# Fitting a minibinder to the edge of a cupin domain

The binder covers an exposed strand edge and a neighbouring patch of aromatic and other nonpolar side chains. This surface belongs to an (S)-ureidoglycine aminohydrolase cupin domain-containing protein from Euphyllophyta.

Target sequence: MADQEEPNPSREPNLHDIKVERRPPDSRLSELGVRSWPKWGCSPGKFPLKFEAQQTCYLLKGKVRAYAKGVSSSDEYVEFGAGDLVVIPKGLSCTWDVSSPVDKHYKFD

Starting 70-residue minibinder: MEKKIFKSFEEFKKFLKEVFESGKIAVFVSPGGEKLTLLPDEVDIDDDEDLRAYYEFIEKNDEYRAIEEQ

Backbone model:
Amino acid sequence: MADQEEPNPSREPNLHDIKVERRPPDSRLSELGVRSWPKWGCSPGKFPLKFEAQQTCYLLKGKVRAYAKGVSSSDEYVEFGAGDLVVIPKGLSCTWDVSSPVDKHYKFD
Amino acid sequence: MEKKIFKSFEEFKKFLKEVFESGKIAVFVSPGGEKLTLLPDEVDIDDDEDLRAYYEFIEKNDEYRAIEEQ
């Protein structure tokens, strides 16, 4: 009855799985092809979002604090804004608290 | 595909009121799977500033679809 220890089970994505690369150089953006990705934007507000697929985005403008779903106020958030390259994991539910109008390039994987 | 869900803020607000009054939630789904989920317990239907933000959010995206859910 010796069971091998299972690999760490997959976990649901959480807020801290968001990856933020601050102000990557233009050569990195060109390598990724960011400027050919579709555009998206929004005005300030609090937007409860679910990401059914991984999204990679580059913010041209904006300021966002992402909070875990169901959290109305917390010291736990991931902040990103203009000049940041952000990867949001597949399956994440979060609320985007947008304090400055967002303008971004994005793609889904 | 140039389908727009709503032609005006007033149409959006009316839709949202009707969904909430029927005991449902409103979900706006993009082609890539991003969902904006509006719940009657979390949305103040009388706060037009917030509602306009949701409307503009949806309007800026070409192919959101509205889905009513229990």

The binder's second strand pairs with the backbone of target Pro48, Lys50 and Glu52, while its second helix lies across target Trp40 and Phe47. All structures and binding outcomes here are predictions from a modelled interface, not measurements.

## Variant 1

Problem: Binder Leu36, in the second strand, touches target Phe47, Pro48 and Leu49. Binder Phe57, in the second helix, touches target Trp40, Cys42, Phe47 and Leu49. What happens if we change leucine 36 to isoleucine and phenylalanine 57 to isoleucine?

Solution: The variant is predicted to bind worse than the starting design, which stays. No reliable binding arrangement emerges. Isoleucine branches close to the backbone and may fit this patch poorly, but either change could be responsible.

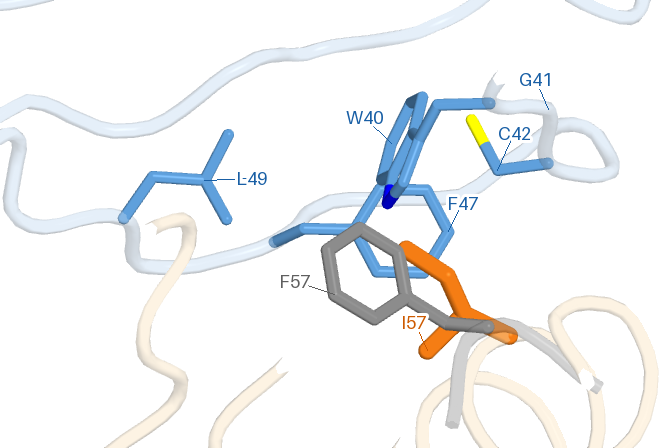
Phenylalanine 57 to isoleucine, with the old side chain gray, the new one orange, and target residues including Trp40 and Phe47 blue. The close-ups each come from a single predicted structure, whose polar contacts are dashed; the text follows the consensus of the predictions, so the two can differ.

## Variant 2

Problem: Binder Ala53, in the second helix, rests against target Phe47. How does alanine 53 to leucine fare?

Solution: Predicted affinity falls, and alanine stays. The binder's placement becomes uncertain, perhaps because leucine needs more room than the aromatic ring leaves.

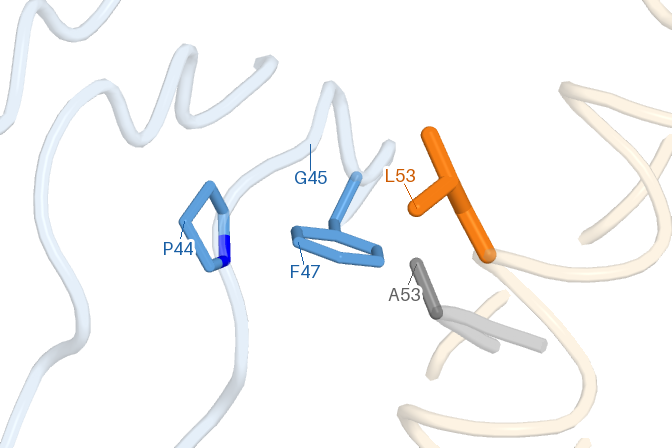
Alanine 53 to leucine beside target Pro44, Gly45 and Phe47.

## Variant 3

Problem: In the binder's second helix, Asp50 has no lasting target contact, while Phe57 covers the nonpolar patch. What follows from aspartate 50 to glutamate and phenylalanine 57 to leucine?

Solution: This variant ranks better and becomes the best design so far. Binder Leu57 keeps target Trp40, Cys42 and Phe47 but loses Leu49, and binder Asn61 gains a hydrogen bond to the backbone of target Gly41. The smaller leucine may let the helix settle, though neither change is tested alone.

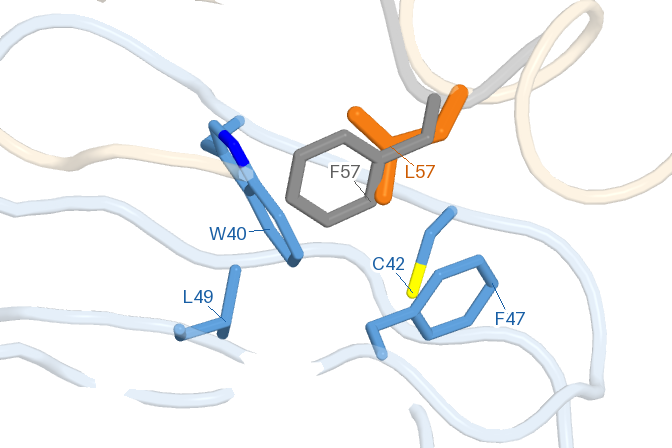
Phenylalanine 57 to leucine among target Trp40, Cys42, Phe47 and Leu49.

## Variant 4

Problem: Binder Ser30, in the first strand, grazes target Phe108, and binder Glu63, in a loop, grazes target Tyr106. What about serine 30 to arginine with glutamate 63 to leucine?

Solution: The variant ranks about the same and is not kept. Binder Arg30 lies against both rings and hydrogen-bonds to target Tyr106, while binder Leu63 finds no steady partner. A hydrogen bond forms between binder Glu56 and target Ser43, but one between binder Tyr64 and target Trp40 disappears, so gains and losses may cancel.

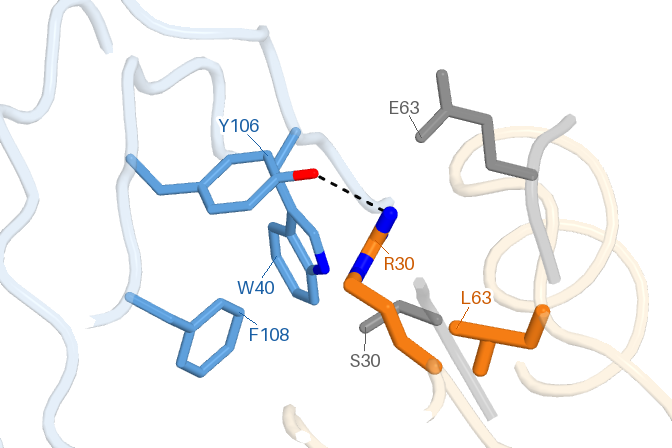
Serine 30 to arginine and glutamate 63 to leucine near target Trp40, Tyr106 and Phe108.

## Variant 5

Problem: Binder Glu34, in the second strand, touches target Trp40, Phe51 and Phe108, while helical binder Glu56 brushes target Ser43. What do glutamate 34 to asparagine and glutamate 56 to asparagine do?

Solution: Predicted affinity is essentially unchanged, and both glutamates stay. Binder Asn34 reaches only target Phe51, and binder Asn56 makes no lasting contact. New packing of binder Tyr54 on target Pro48 and binder Lys60 on target Cys42 may compensate.

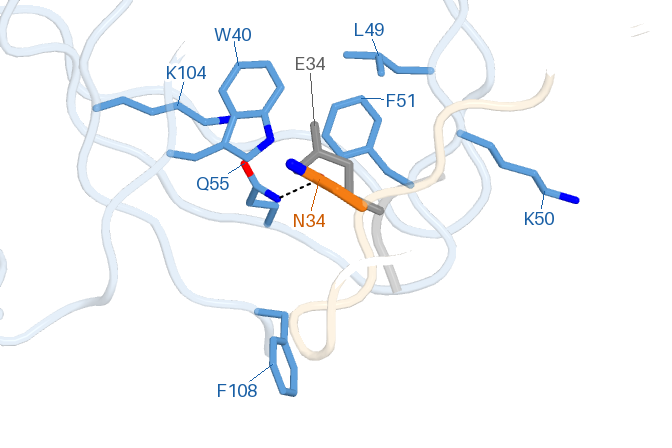
Glutamate 34 to asparagine near target Trp40, Phe51 and Phe108.

## Variant 6

Problem: Consider glycine 32 to phenylalanine, glutamate 34 to methionine, tyrosine 54 to leucine and lysine 60 to tryptophan. The loop glycine skims target Phe108, the glutamate meets target Trp40, Phe51 and Phe108, and the helical tyrosine and lysine touch target Phe47 and Gly41, respectively. What do you expect?

Solution: The variant scores far below the best design so far and is dropped. It cannot be placed reliably. The new rings may crowd the interface, but the cause is unresolved.

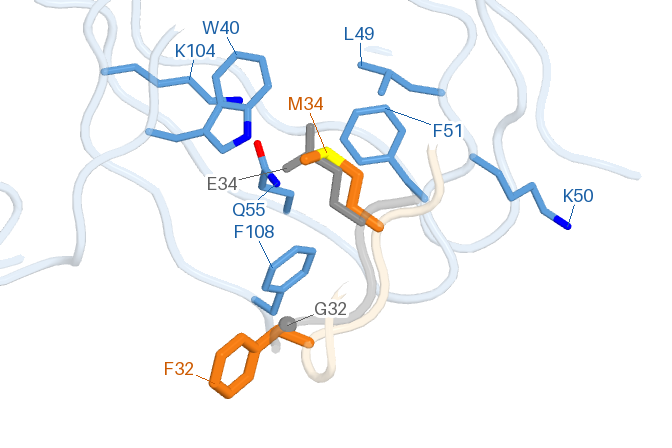
Glutamate 34 to methionine and glycine 32 to phenylalanine near target Trp40, Phe51 and Phe108.

## Variant 7

Problem: Binder Leu36 sits against target Phe47, Pro48 and Leu49, and binder Glu63 just reaches target Tyr106. How do leucine 36 to arginine and glutamate 63 to tyrosine fare?

Solution: This is a far poorer predicted binder, and neither change is kept. No dependable pose appears. Burying arginine's charge among nonpolar groups is a plausible cause, although the tyrosine may contribute.

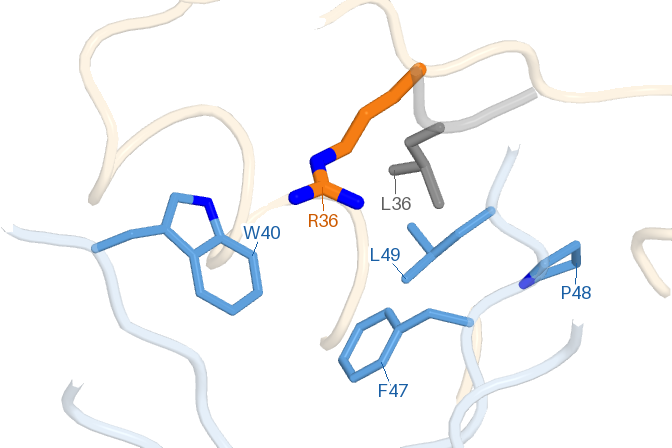
Leucine 36 to arginine beside target Trp40, Phe47, Pro48 and Leu49.

## Variant 8

Problem: On the second helix, binder Tyr54 touches target Phe47, while binder Asn61 meets target Trp40 and hydrogen-bonds to the backbone of target Gly41. What comes of tyrosine 54 to asparagine and asparagine 61 to arginine?

Solution: Predicted affinity falls sharply, so both are discarded. With the binder's position unclear, we can only infer that losing the ring, the short hydrogen-bonding side chain, or both is costly.

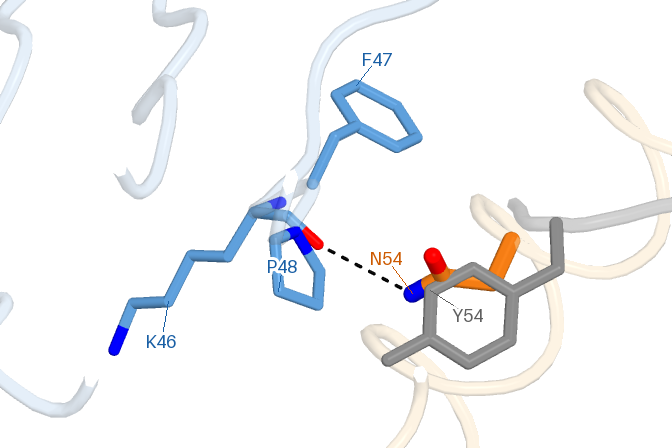
Tyrosine 54 to asparagine beside target Lys46, Phe47 and Pro48.

## Variant 9

Problem: In the best design so far, binder Thr37, on the second strand, only brushes target Pro48. What does threonine 37 to valine do?

Solution: The variant is predicted to bind far better and is carried forward. Binder Val37 makes the backbone hydrogen bond to target Pro48 seen in the starting design, and binder Tyr54 now also meets that proline. Valine replaces a hydroxyl with a methyl and suits strands, so it probably helps seat the backbone for pairing.

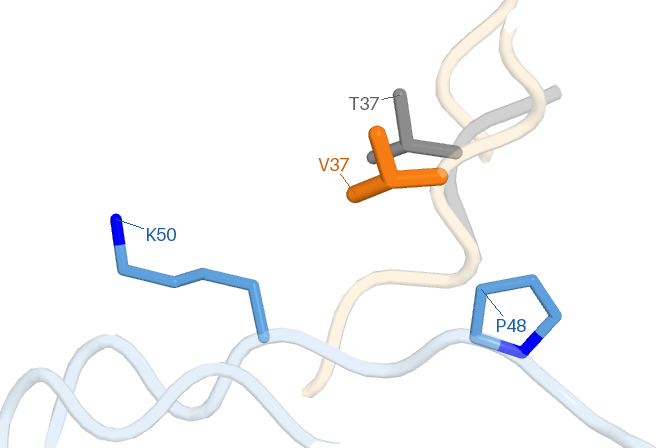
Threonine 37 to valine beside target Pro48 and Lys50.

## Variant 10

Problem: Binder Glu34 now touches target Trp40 and Phe51, hydrogen-bonds to target Gln55 and forms a salt bridge with target Lys104. Binder Tyr54 covers target Phe47 and Pro48. What about glutamate 34 to isoleucine with tyrosine 54 to leucine?

Solution: It ranks worse and is set aside. Binder Ile34 touches target Leu49, Phe51 and Gln55 without polar bonds, binder Leu54 keeps only target Phe47, and binder Tyr64 loses its bond to target Trp40. Any of these losses may matter.

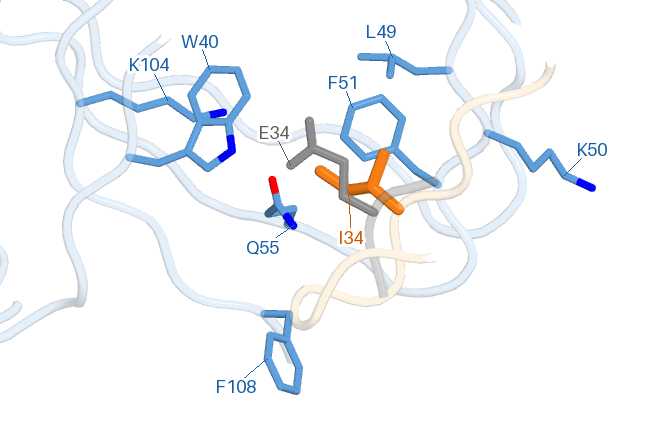
Glutamate 34 to isoleucine near target Phe51, Gln55 and Lys104.

## Variant 11

Problem: Binder Tyr54 lies on target Phe47 and Pro48, while binder Asp62, in a loop, has no regular target partner. How do tyrosine 54 to phenylalanine and aspartate 62 to glycine fare?

Solution: Predicted affinity rises, and both changes stay. Binder Phe54 keeps the same partners, suggesting the hydroxyl is dispensable, while binder Glu34 loses touch with target Trp40. The contacts do not explain the gain.

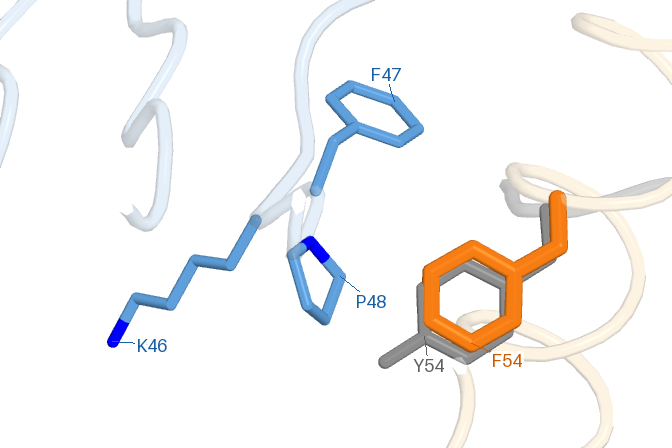
Tyrosine 54 to phenylalanine beside target Lys46, Phe47 and Pro48.

## Variant 12

Problem: Binder Gly33 and Lys35 pair with the backbone of target Glu52 and Lys50, respectively, and the lysine also forms a salt bridge with that glutamate. Binder Lys60 and Asn61 meet target Gly41, the asparagine also touching target Trp40. What follows from glycine 33 to methionine, lysine 35 to aspartate, lysine 60 to leucine and asparagine 61 to tyrosine?

Solution: The variant ranks far worse and is dropped. Binder Met33 trades its backbone bond for contact with target Trp40, and binder Asp35 puts negative charge beside target Glu52. Binder Leu60 hardly reaches its partner, while binder Tyr61 keeps the asparagine's contacts. Lost pairing and repulsion plausibly outweigh gains such as a salt bridge from binder Glu42 to target Lys69.

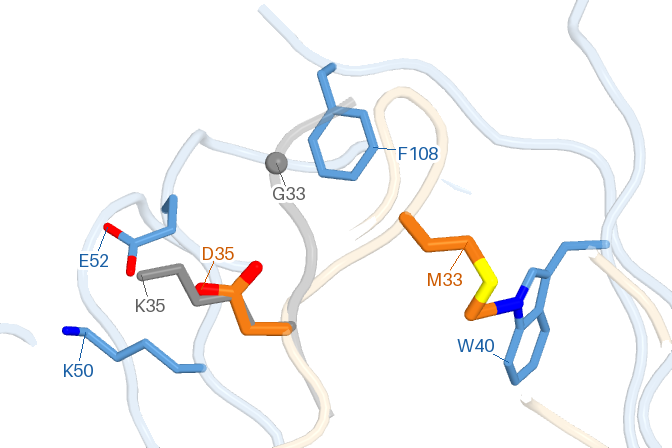
Lysine 35 to aspartate and glycine 33 to methionine near target Trp40, Lys50 and Glu52.

## Variant 13

Problem: Take methionine 1 to proline, leucine 16 to valine, lysine 35 to alanine and alanine 53 to serine. The first two, at the chain's start and in the first helix, have no stable target contact. The lysine bonds to target Lys50 and Glu52, and the alanine touches target Phe47. Which way does this go?

Solution: The variant scores above the best design so far and replaces it. Binder Ala35 keeps the backbone bond to target Lys50 but gives up the salt bridge, which thus seems dispensable. Binder Ser53 still fits against target Phe47, and the other two remain out of contact. No new contact accounts for the improvement.

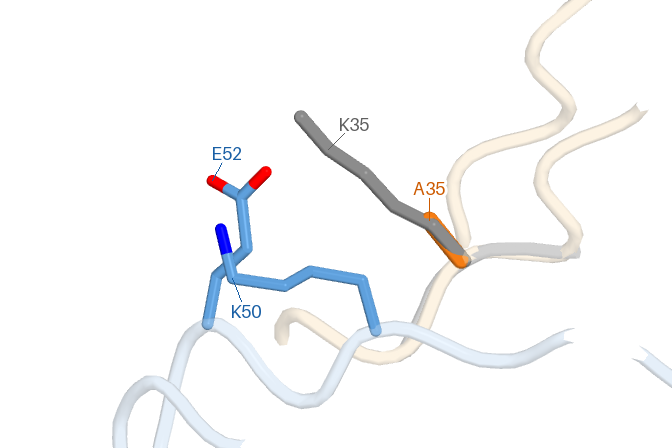
Lysine 35 to alanine beside target Lys50 and Glu52.

## Variant 14

Problem: Binder Ser30 skims target Phe108, binder Gly33 pairs with target Glu52, binder Leu38 touches target Pro48, and binder Leu57 covers target Trp40, Cys42 and Phe47. What about serine 30 to proline, glycine 33 to aspartate, leucine 38 to proline and leucine 57 to valine?

Solution: It is predicted to bind far worse, and nothing is kept. The modelled complex is unreliable. Proline lacks a backbone hydrogen-bond donor and may disrupt both strands, though the other changes could also hurt.

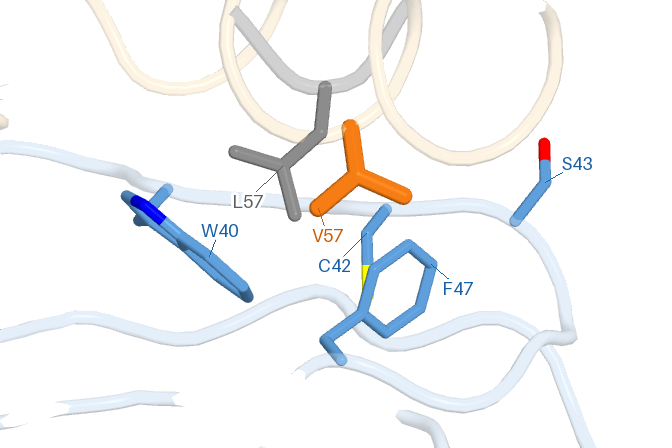
Leucine 57 to valine, laid onto the earlier design's pose, near target Trp40, Cys42 and Phe47.

## Variant 15

Problem: Binder Glu34 now touches target Phe51 and Phe108, and binder Leu36 still meets target Phe47, Pro48 and Leu49. What do glutamate 34 to methionine and leucine 36 to arginine do?

Solution: Predicted affinity falls steeply, and both are rejected. No convincing placement emerges. Arginine is shared with variant 7, strengthening the suspicion that charge is unwelcome here.

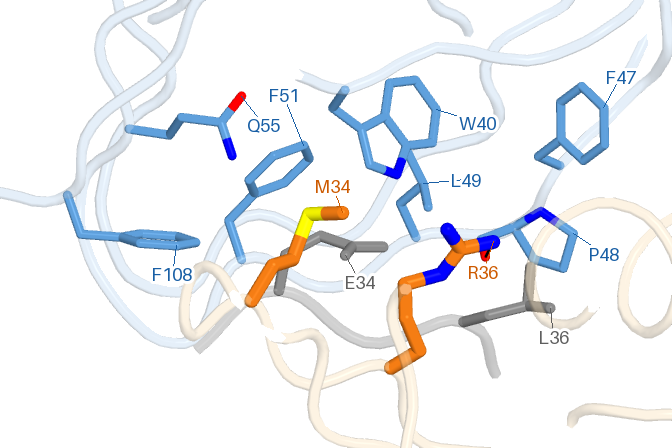
Glutamate 34 to methionine and leucine 36 to arginine near target Phe47, Leu49 and Phe51.

## Variant 16

Problem: Binder Leu36 faces target Phe47, Pro48 and Leu49. What happens with leucine 36 to asparagine alone?

Solution: The result is a far poorer predicted binder, so leucine stays. How the variant would dock is uncertain. Asparagine has a roughly similar shape but is polar, which suggests this position needs nonpolar packing.

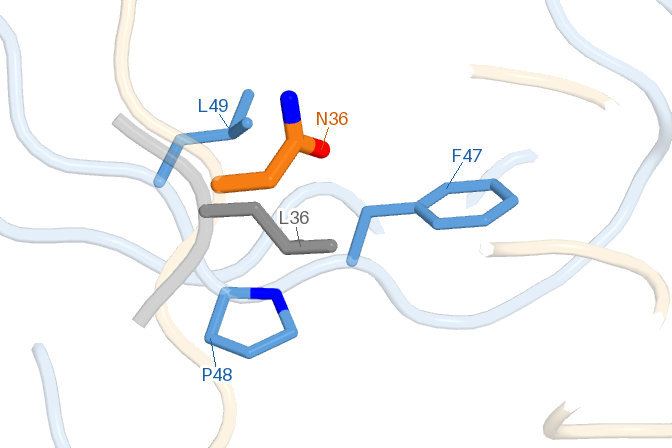
Leucine 36 to asparagine beside target Phe47, Pro48 and Leu49.

## Variant 17

Problem: Binder Glu34 lies against target Phe51 and Phe108, and binder Leu36 against target Phe47, Pro48 and Leu49. How do glutamate 34 to tryptophan and leucine 36 to phenylalanine fare?

Solution: The variant scores far below the best design so far and is not kept. Both rings retain the old partners, binder Trp34 adds target Trp40 and Leu49, and binder Gly33 gains a backbone bond to target Ala53. However, binder Leu38 loses target Pro48. Bulk may shift the strand, but the contacts hardly explain so large a fall.

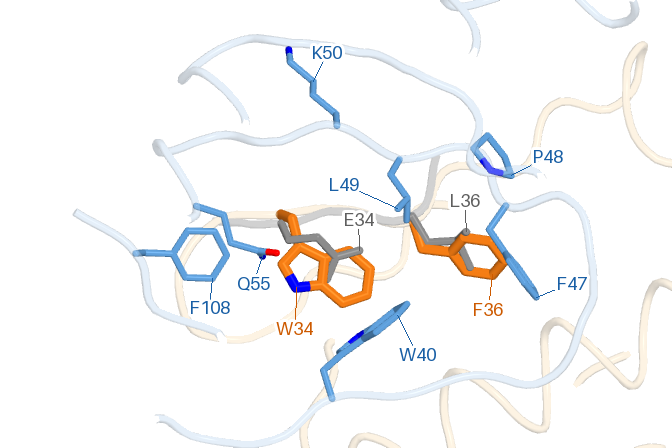
Glutamate 34 to tryptophan and leucine 36 to phenylalanine near target Trp40, Phe47, Leu49 and Phe108.

## What this target wants

Variant 13 is the best design overall and is predicted to bind far better than the start. It also carries the changes from variants 3, 9 and 11.

Final sequence: PEKKIFKSFEEFKKFVKEVFESGKIAVFVSPGGEALVLLPDEVDIDDDEELRSFYELIEKNGEYRAIEEQ

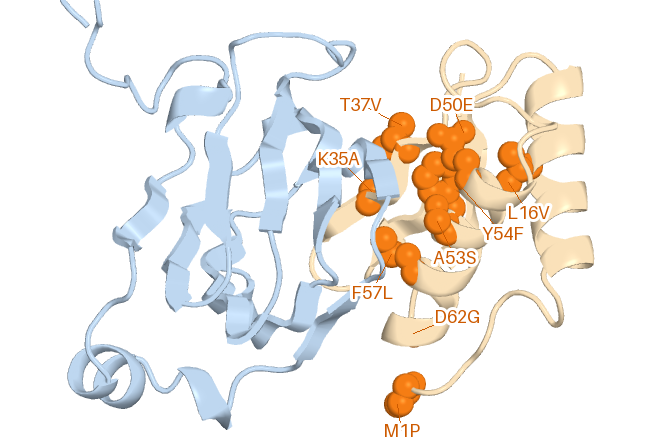
The whole final complex, with the target pale blue, the binder pale orange and side chains that differ from the start as orange spheres.

The predictions favor a binder strand whose Gly33, Ala35 and Val37 pair with the backbone of target Glu52, Lys50 and Pro48. Valine at 37 is the one gain traced to a single change. Binder position 36 appears to need leucine's nonpolar shape, since every variant replacing it ranks worse. Alongside, binder Leu38 covers target Pro48, and no variant replacing binder Glu34 ranks better.

On the binder's helix, they favor a small residue at 53, an aromatic ring at 54 and leucine at 57 around target Phe47, with binder Asn61 bonding to the backbone of target Gly41. They argue against polarity at binder position 36 and bulk at 53. Less certainly, because those changes come in groups, they disfavor strand prolines, large rings at 34 and 36, and negative charge beside target Glu52.